Swap by swap: a minibinder against an archaeal DUF2226 domain-containing protein

The target is a DUF2226 domain-containing protein from Euryarchaeota.

Target sequence: MLLLKNKPLVQNLKSNYVRIEELILEMKEKKLTGFIEVKLKNSKDVLLYNSGKVVKVLRIDHDVHITDKNSVVFDLVRVGAVFSVYEMKENFVKMILFSIENEPMYKNLTTEFIDIRKLMKKLQKDEFNGVIHVYSSDCEGGILMESGLPSESVYVEKDIIEEGAEALENIVRESERRIANVDVFTDKKKK

Starting binder, 65 residues: MSRSELRRQIRAARRMVDAAREEMENSRESRNSEDARRYRRLYEIALRILPRLIAELLDDDDDDQ

A model of the two together, with the target as the first chain:
């Protein structure tokens, strides 16, 4: 899951120094697109934002799963937390939403058997809306497709984050140089 | 409920949580079991209110003027 931390607004702010309700109000006023990371004693929760509104709440332990905002707020009020806030483009928020809200349309594919270029051509013909997620032990990439066209791409290797056309080129190049896993998620929540 | 009213209720509930917690801890240290039970009950009431108000703030639309 591509939670990008290269645009921090706030890092490691302890809840004994800031009230969560004031942070929520500030993010609404600034119309945050990105996420608030809530680090609890035994868990990490994410409030995913689009234009100042929470669009999803996630709990990250061994896996990522959707959780309830009331549960997260209840826990942080009782035991406290550490907050971090990151800005992230709307298209990256969409990429995350596609992958967490849907079962993959194609799952457990590898670039050993799949040509990413041919896959993209097929998806272009189909006017596909969704995400191609390409990942290995060393790197991770995402391609957001809207009406069959790649509207956003991101590529992450170690601590380096690339976006756009350069990211797309790297995703394709690395898929040809090594075996990578490919998951394809479709948009089930059309307007 | 307006955002201003919601904020006011959150502040009041926050004060209730903090005060009840402090008195509950003081009662326990002094071994006053009747006061400890009373303040724990108040603390639990406040802890049902405050998180719900904060969660409502998360759902609040940006139509506040």
């Amino acid at each position: 899951m591509l939670l990008l931390k290269n645009k921090p607004l706030v890092q490691n702010l302890k809840s004994n120094y800031v009230r969560i309700e004031e942070l929520i109000l500030e993010m609404k006023e600034k119309k945050l697109t990105g996420f608030i990371e809530v680090k609890l004693k035994n868990s990490k929760d994410v409030l995913l934002y689009n234009s100042g509104k929470v669009v999803k709440v996630l709990r990250i332990d061994h896996d990522v799963h959707i959780t309830d905002k009331n549960s997260v707020v209840f826990d942080l009020v009782r035991v406290g937390a550490v907050f971090s806030v990151y800005e992230m483009k709307e298209n990256f928020v969409k990429m995350i939403l596609f992958s967490i809200e849907n079962e993959p349309m194609y799952k457990n594919l590898t670039t050993e058997f799949i040509d990413i270029r041919k896959l993209m051509k097929k998806l272009q013909k189909d006017e596909f809306n969704g995400v191609i997620h390409v990942y290995s032990s060393d790197c991770e990439g995402g391609i957001l497709m809207e009406s069959g066209l790649p509207s956003e791409s991101v590529y992450v290797e170690k601590d380096i984050i690339e976006e756009g056309a350069e990211a797309l080129e790297n995703i394709v190049r690395e898929s040809e140089r090594r075996i990578a896993n490919v998951d394809v998620f479709t948009d089930k929540k059309k307007k | 409920m307006s955002r201003s009213e919601l904020r006011r209720q959150i502040r009041a509930a926050r004060r209730m949580v903090d005060a009840a917690r402090e008195e509950m801890e003081n009662s326990r240290e002094s071994r006053n079991s009747e006061d400890a039970r009373r303040y724990r009950r108040l603390y639990e009431i406040a802890l049902r209110i405050l998180p719900r108000l904060i969660a409502e703030l998360l759902d609040d639309d940006d139509d506040d003027q």

Nothing here was tested at the bench: the structures and the effects on binding are all a model's predictions.

Trial 1 was I54R/D59M, made on the starting design. Both residues sit in the binder's helix 2. I54 lay against the target's I20, E21 and V73, while D59 held a salt bridge to the target's K69. I54R/D59M binding outlook: likely strongly negative, as predicted, so the running best stayed as it was. The model couldn't place either new side chain with confidence, which leaves no new contacts to read. Charge is a plausible culprit, since R54 brings a positive group to a greasy spot and M59 gives up the negative charge that faced K69. The two effects can't be separated.

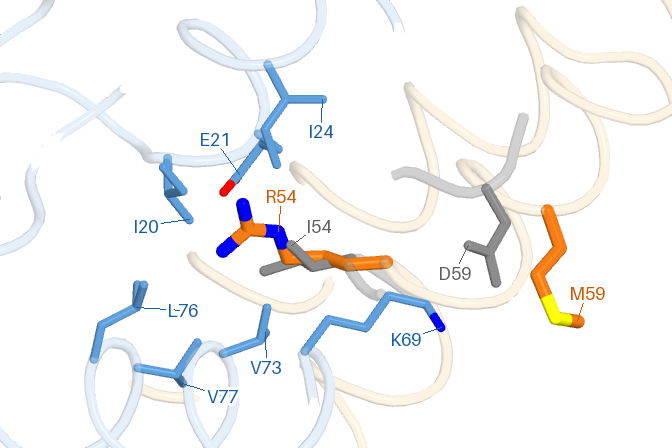
Close-up of I54R/D59M, the variant laid onto the earlier design's pose, with old side chains gray, new ones orange and the target's I20, E21, I24, K69 and V73 among the residues in blue. The close-ups each come from a single predicted structure, whose polar contacts are dashed; the text counts only contacts that most of the models share.

Trial 2 was P51A on its own. P51 sits partway along helix 2, where it touched the target's V73, F74 and V77. In our computational screen, P51A was predicted to strengthen binding by a large margin, and it became the running best. A51 kept V73 and F74 but let go of V77. Around it, the binder's L47 and R48 both reached F74, and R21 reached V79. My inference is that proline fits poorly inside a helix and alanine fits well, so the helix may sit better even though residue 51 itself touches less.

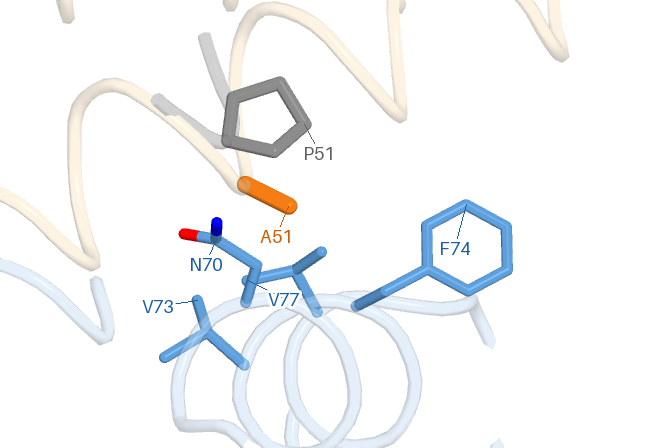
Close-up of P51A with the target's N70, V73, F74 and V77.

Trial 3 was L47W/D64N. L47, in helix 2, rested on the target's F74, V77 and R78. D64 is in the tail after that helix and had no steady contact with the target. With L47W/D64N, the binder appears, by prediction, to bind the target far less tightly, so the swaps were dropped. W47 kept only V77, and N64 touched nothing steadily, just like D64. The likelier problem is therefore W47, whose side chain is much bulkier than leucine's and may not fit the same space.

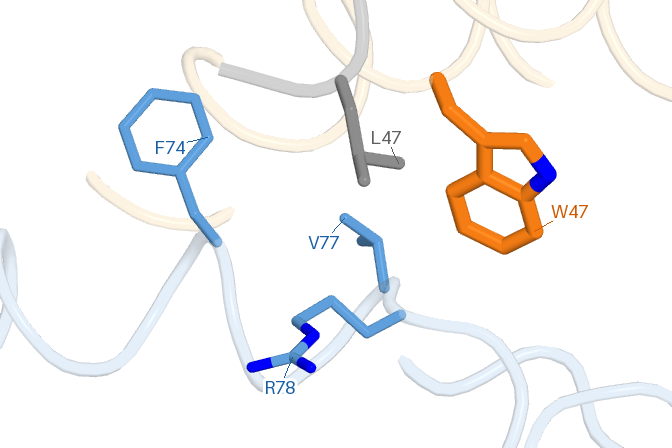
Close-up of L47W with the target's F74, V77 and R78.

Trial 4 was L58I alone. L58, near the end of helix 2, touched the target's I24, L47, V54 and K69, and its backbone hydrogen-bonded to K28. It seems that the L58I variant would bind the target about as strongly as the running best, going by the prediction, and the running best was kept. I58 held I24, V54, K69 and the backbone bond to K28, losing only the target's L47. That makes sense if what counts here is greasy bulk, because leucine and isoleucine have the same atoms in a different arrangement.

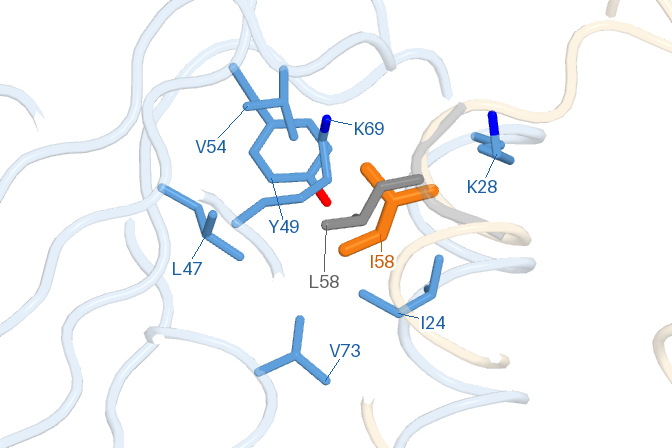
Close-up of L58I with the target's I24, K28, L47, V54 and K69 among the residues drawn.

Trial 5 was R21Y/D60M. R21, in helix 1, touched the target's V79. D60, in the loop after helix 2, made a backbone hydrogen bond to K28. Think of R21Y/D60M as a predicted upgrade to binding, a clear one, and the new running best. Y21 still sat against V79, and M60 kept the backbone bond, which doesn't depend on the side chain. The binder's Y43 also gained contact with V79, plus a side-chain hydrogen bond to V79's backbone. An aromatic ring probably suits V79 better than a charged arginine does, but D60M may have contributed too.

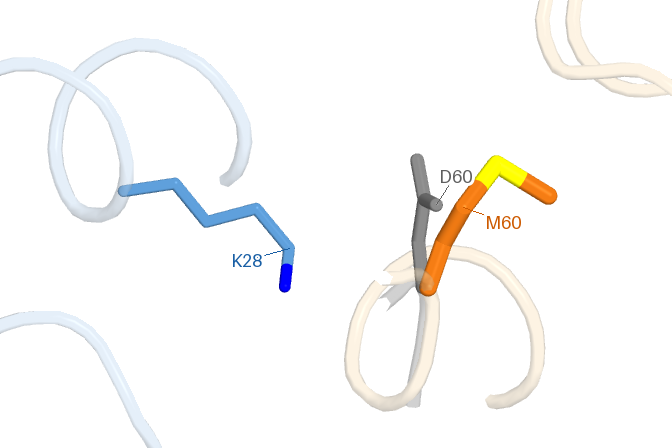
Close-up of D60M with the target's K28.

Trial 6 was Y21D/L47E. Y21 was the new contact to V79, and L47 was still resting on the target's F74, V77 and R78. Scored the Y21D/L47E variant; predicted verdict: heavily detrimental. The running best didn't change. D21 had no steady contact left, E47 kept only F74, and Y43 lost both its contact and its hydrogen bond at V79. The likely reason is that both swaps put a negative charge where the target offers mostly greasy surface. The pair doesn't show which one cost more.

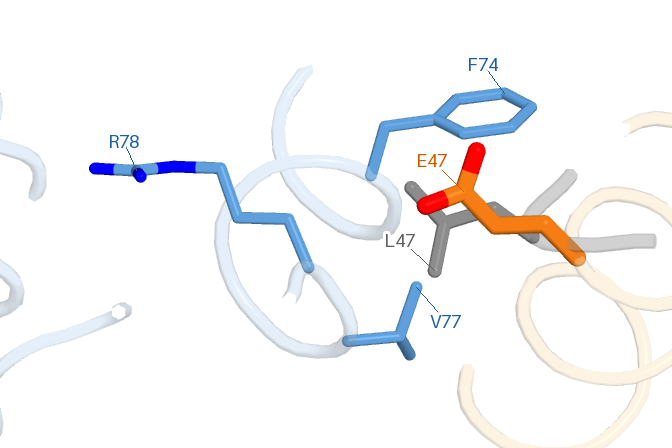
Close-up of L47E with the target's F74, V77 and R78.

Trial 7 was R3Q/A55G. R3, near the start of helix 1, touched the target's L25, and A55, in helix 2, touched K69 and N70. R3Q/A55G binding outlook: likely neutral, according to the model, so the running best stood. Q3 still reached L25, while G55 only grazed K69 and N70. R14 also lost its salt bridge to the target's E21. Alanine's side chain is a single methyl group, so there was probably little to lose at 55.

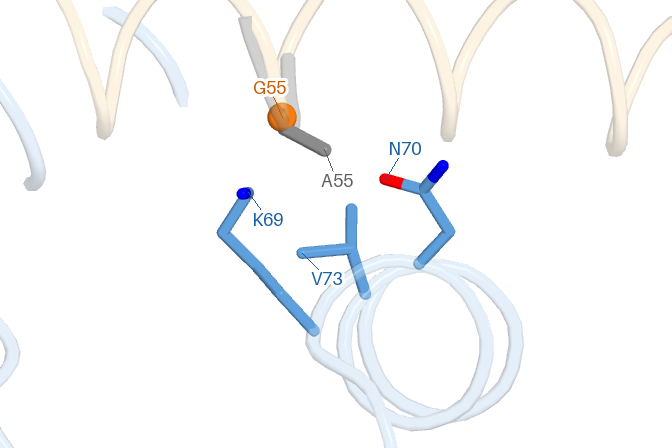
Close-up of A55G with the target's K69, N70 and V73.

Trial 8 was L50S/L58I. L50, in helix 2, touched the target's V77. L58 touched I24 and K69 and made its backbone bond to K28. In our computational screen, L50S/L58I was predicted to strengthen binding, by a clear step, and it became the running best. S50 merely grazed V77. I58 touched I24, V54 and K69 and kept the backbone bond. R14 gave up E21 for contact with N16 and a side-chain hydrogen bond to V77's backbone. L58I alone had been neutral in trial 4, which points toward L50S, though the design around it had changed since. The contacts don't explain why a smaller, polar residue at 50 would help.

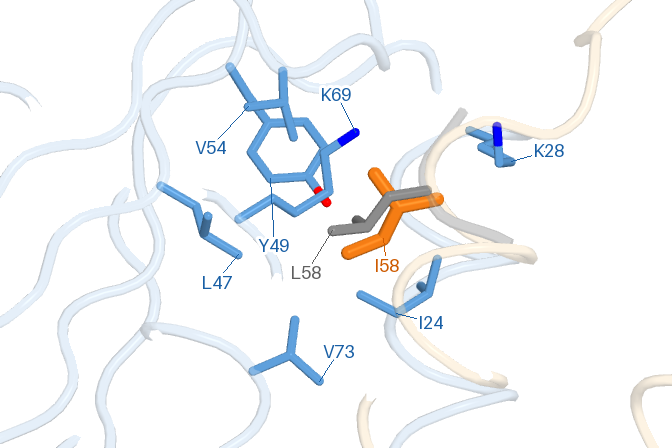
Close-up of L58I with the target's I24, K28, L47, V54 and K69 among the residues drawn.

Trial 9 was R14Q/S50A. R14, in helix 1, had just gained N16 and the hydrogen bond to V77's backbone, while S50 only grazed V77. With R14Q/S50A, the binder appears, in the model, to bind the target much less tightly, and the running best was kept. Q14 only skimmed V18, I20 and E21, and A50 had no steady contact. The binder's R11 picked up a salt bridge to E21, which evidently didn't compensate. Glutamine is shorter and uncharged, so it may not be able to do R14's job, but S50A can't be cleared.

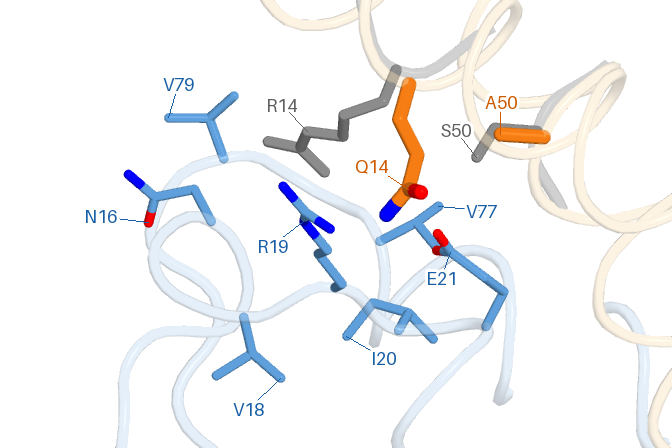
Close-up of R14Q/S50A with the target's N16, I20, E21 and V77 among the residues drawn.

Trial 10 was Y21Q/I58F. Y21 sat against the target's V79. I58 touched I24, V54 and K69, with its backbone bonded to K28. It seems that the Y21Q/I58F variant would bind the target far less strongly than the running best, so the model predicts, and it was set aside. Q21 barely met V79, and the Y43 hydrogen bond to V79's backbone disappeared. F58 actually gained contacts, adding the target's L47 and V73, while R14 lost N16 and V77. Swapping an aromatic ring for a polar chain beside V79 is a plausible part of the loss, but F58's bulk could be another.

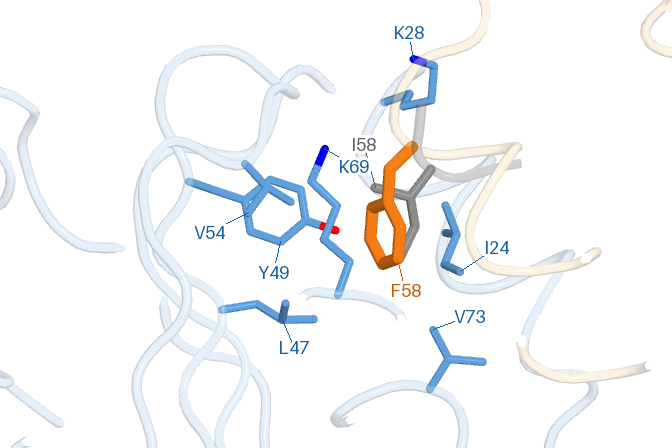
Close-up of I58F with the target's I24, K28, L47, V54, K69 and V73 among the residues drawn.

Trial 11 was E44I/A55V, both in helix 2. E44 only brushed the target's F74, and A55 touched K69. Think of E44I/A55V as an upgrade to predicted binding, again a clear one, and the new running best. I44 now rested properly on F74, and V55 reached K69, N70 and V73. The probable reason is more greasy surface set against F74 and V73. The two swaps came together, so they share the credit.

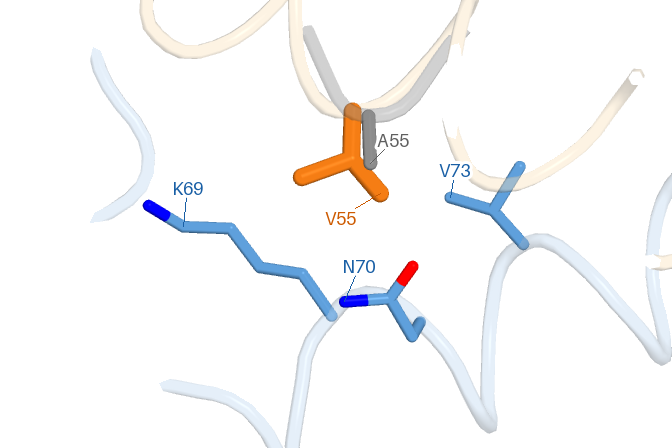
Close-up of A55V with the target's K69, N70 and V73.

Trial 12 was L47F, a single swap at the residue resting on the target's F74, V77 and R78. Scored the L47F variant; predicted verdict: severely detrimental, and the running best remained. The model had no confident placement for F47, so its contacts can't be read. Phenylalanine is greasy like leucine, so the trouble is probably the size and shape of its ring. That would also fit the bulkier W47 in trial 3, whereas E47 in trial 6 had charge against it.

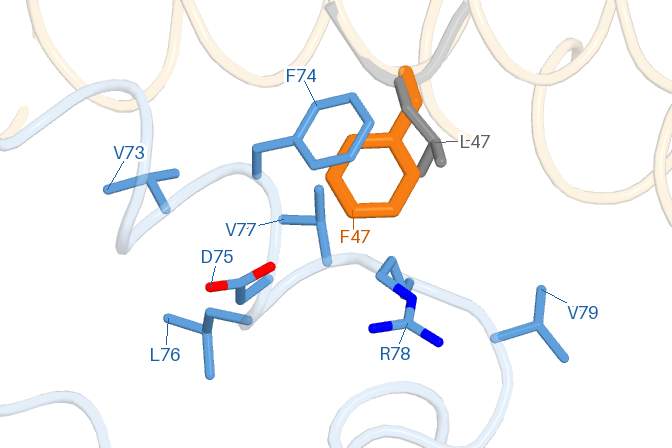
Close-up of L47F, the variant laid onto the earlier design's pose, with the target's V73, F74, V77 and R78 among the residues drawn.

Trial 13 was I44T alone, at the residue that had settled on the target's F74. I44T binding outlook: likely neutral, by the model's estimate, so I44 stayed in the running best. T44 kept its contact with F74. Threonine is smaller and more polar, but it still has a methyl group to offer, which may be enough here.

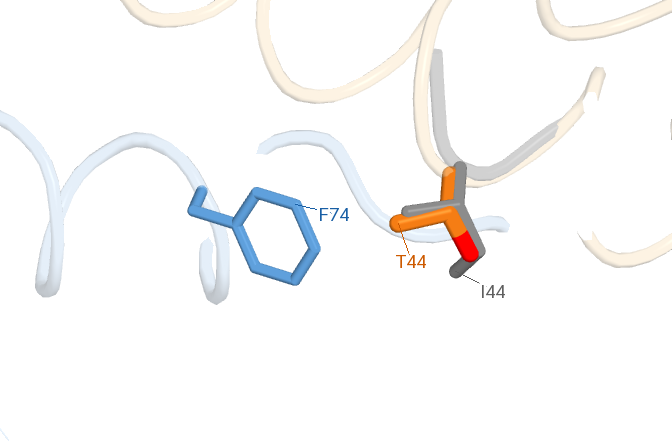
Close-up of I44T with the target's F74.

Trial 14 was R14Y/L57H. R14 touched the target's N16 and hydrogen-bonded to V77's backbone. L57, in helix 2, sat among E21, I24 and L25, with a backbone bond to K28. In our computational screen, R14Y/L57H was predicted to weaken binding severely, and neither swap was kept. Y14 moved to R19 and a hydrogen bond with E21. H57 kept only L25 and lost the backbone bond. Histidine is a more polar stand-in for leucine in a greasy spot, which may explain part of the drop, but R14Y was there too.

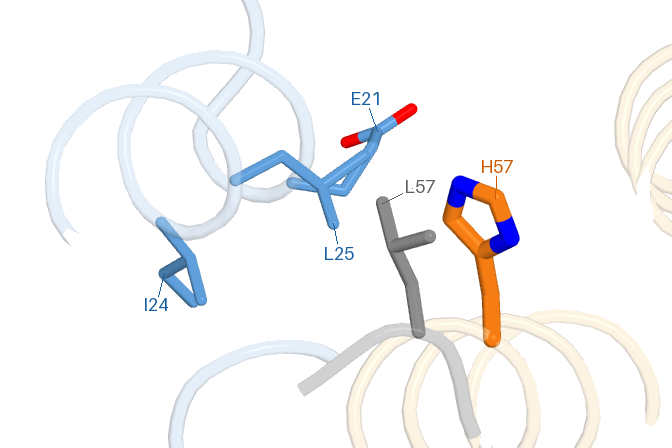
Close-up of L57H with the target's E21, I24 and L25.

Trial 15 was R7L/Y21F, both in helix 1. R7 held a salt bridge to the target's E22 and touched L25, and Y21 touched V79. With R7L/Y21F, the binder appears, on the model's reading, to bind the target just as tightly, and the running best was left alone. L7 touched E21 and L25, and F21 stayed on V79. Phenylalanine keeps tyrosine's ring and loses only the hydroxyl, so the ring is probably what matters at 21.

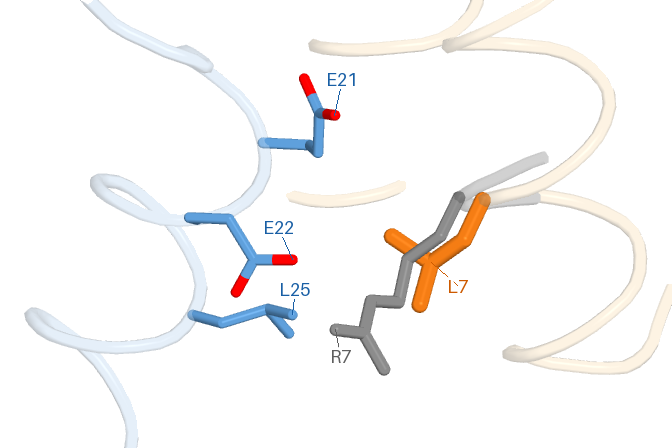
Close-up of R7L with the target's E21, E22 and L25.

Trial 16 was I44L/D59Y. I44 rested on the target's F74, and D59 held its salt bridge to K69. It seems that the I44L/D59Y variant would bind the target much less strongly than the running best, again by prediction, so it went no further. L44 had no steady contact. Y59 touched V54 and K69, but V55 lost K69 and N70, and L57 lost its backbone bond to K28. Losing the negative charge opposite K69 is one likely cost, though I44L may have added its own.

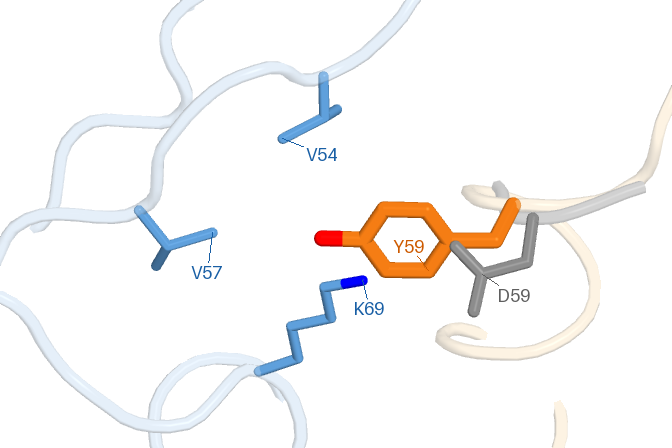
Close-up of D59Y with the target's V54, V57 and K69.

Trial 17 was R48N/I54V, both in helix 2. R48 touched the target's F74, and I54 touched I20 and V73. Think of R48N/I54V as a neutral edit for predicted binding, with the running best unchanged. N48 kept F74, and V54 kept both I20 and V73. Valine is only slightly smaller than isoleucine and just as greasy, which probably explains why 54 accepts it.

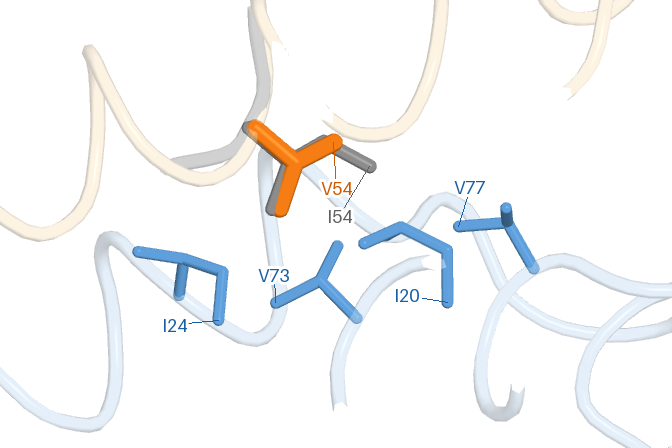
Close-up of I54V with the target's I20, I24, V73 and V77.

Trial 18 was R3M/L57F. R3 touched the target's L25. L57 sat among E21, I24 and L25, with its backbone bond to K28. Scored the R3M/L57F variant; predicted verdict: detrimental, by a plain margin, and it wasn't carried forward. M3 only grazed K28. F57 kept L25 and the backbone bond and added K28 contact, but lost E21 and I24. Phenylalanine's larger ring may not fit leucine's place, though R3M could share the blame.

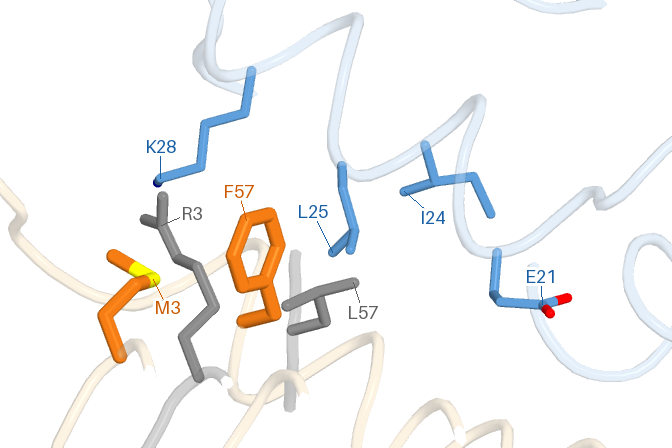
Close-up of R3M/L57F with the target's E21, I24, L25 and K28.

The best design overall was therefore the one from trial 11. It carries R21Y, E44I, L50S, P51A, A55V, L58I and D60M, and it is predicted to bind far better than the starting design, with a confidently modelled interface.

Final binder: MSRSELRRQIRAARRMVDAAYEEMENSRESRNSEDARRYRRLYIIALRISARLIVELIDMDDDDQ

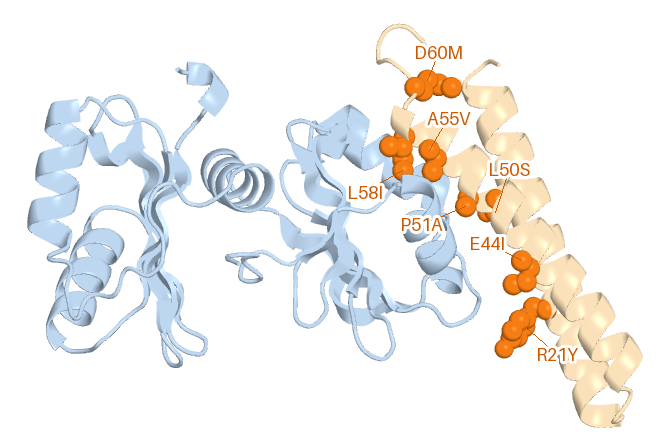
The whole final complex, target pale blue and binder pale orange, with the side chains that differ from the start as orange spheres.

So what does this target want from a binder? The predictions favor a greasy face on helix 2, running along the target's I20, I24, V73, F74 and V77. Position 47 is the strictest: keep leucine, since F alone was badly predicted, and W and E both appeared in losing pairs. At 54, isoleucine or valine looks fine, and arginine was in a losing pair. At 58, leucine and isoleucine look interchangeable, with phenylalanine suspect. At 57, leucine is the safe choice, as histidine and phenylalanine both came up in losing pairs. Position 44 needs something that can rest on F74, and isoleucine or threonine will do. Valine at 55 is favored, though its gain came jointly with E44I.

The clearest single gain was removing the proline at 51, so keep proline out of the middle of that helix. Serine at 50 came with a gain that the contacts don't explain.

On helix 1, the predictions favor an aromatic residue at 21 against V79, where D and Q both sat in losing pairs. Arginine at 14 is worth keeping for N16 and V77's backbone, since both replacements were in losing pairs. Positions 3, 7 and 48 look more forgiving, although R3M was in a losing pair.

At the far end of helix 2, keep a negative charge at 59 for K69, as both pairs that removed it did badly. Methionine at 60 is acceptable, and its contact with K28 comes from the backbone. Above all, avoid putting charge into the greasy face or bulky rings at 47.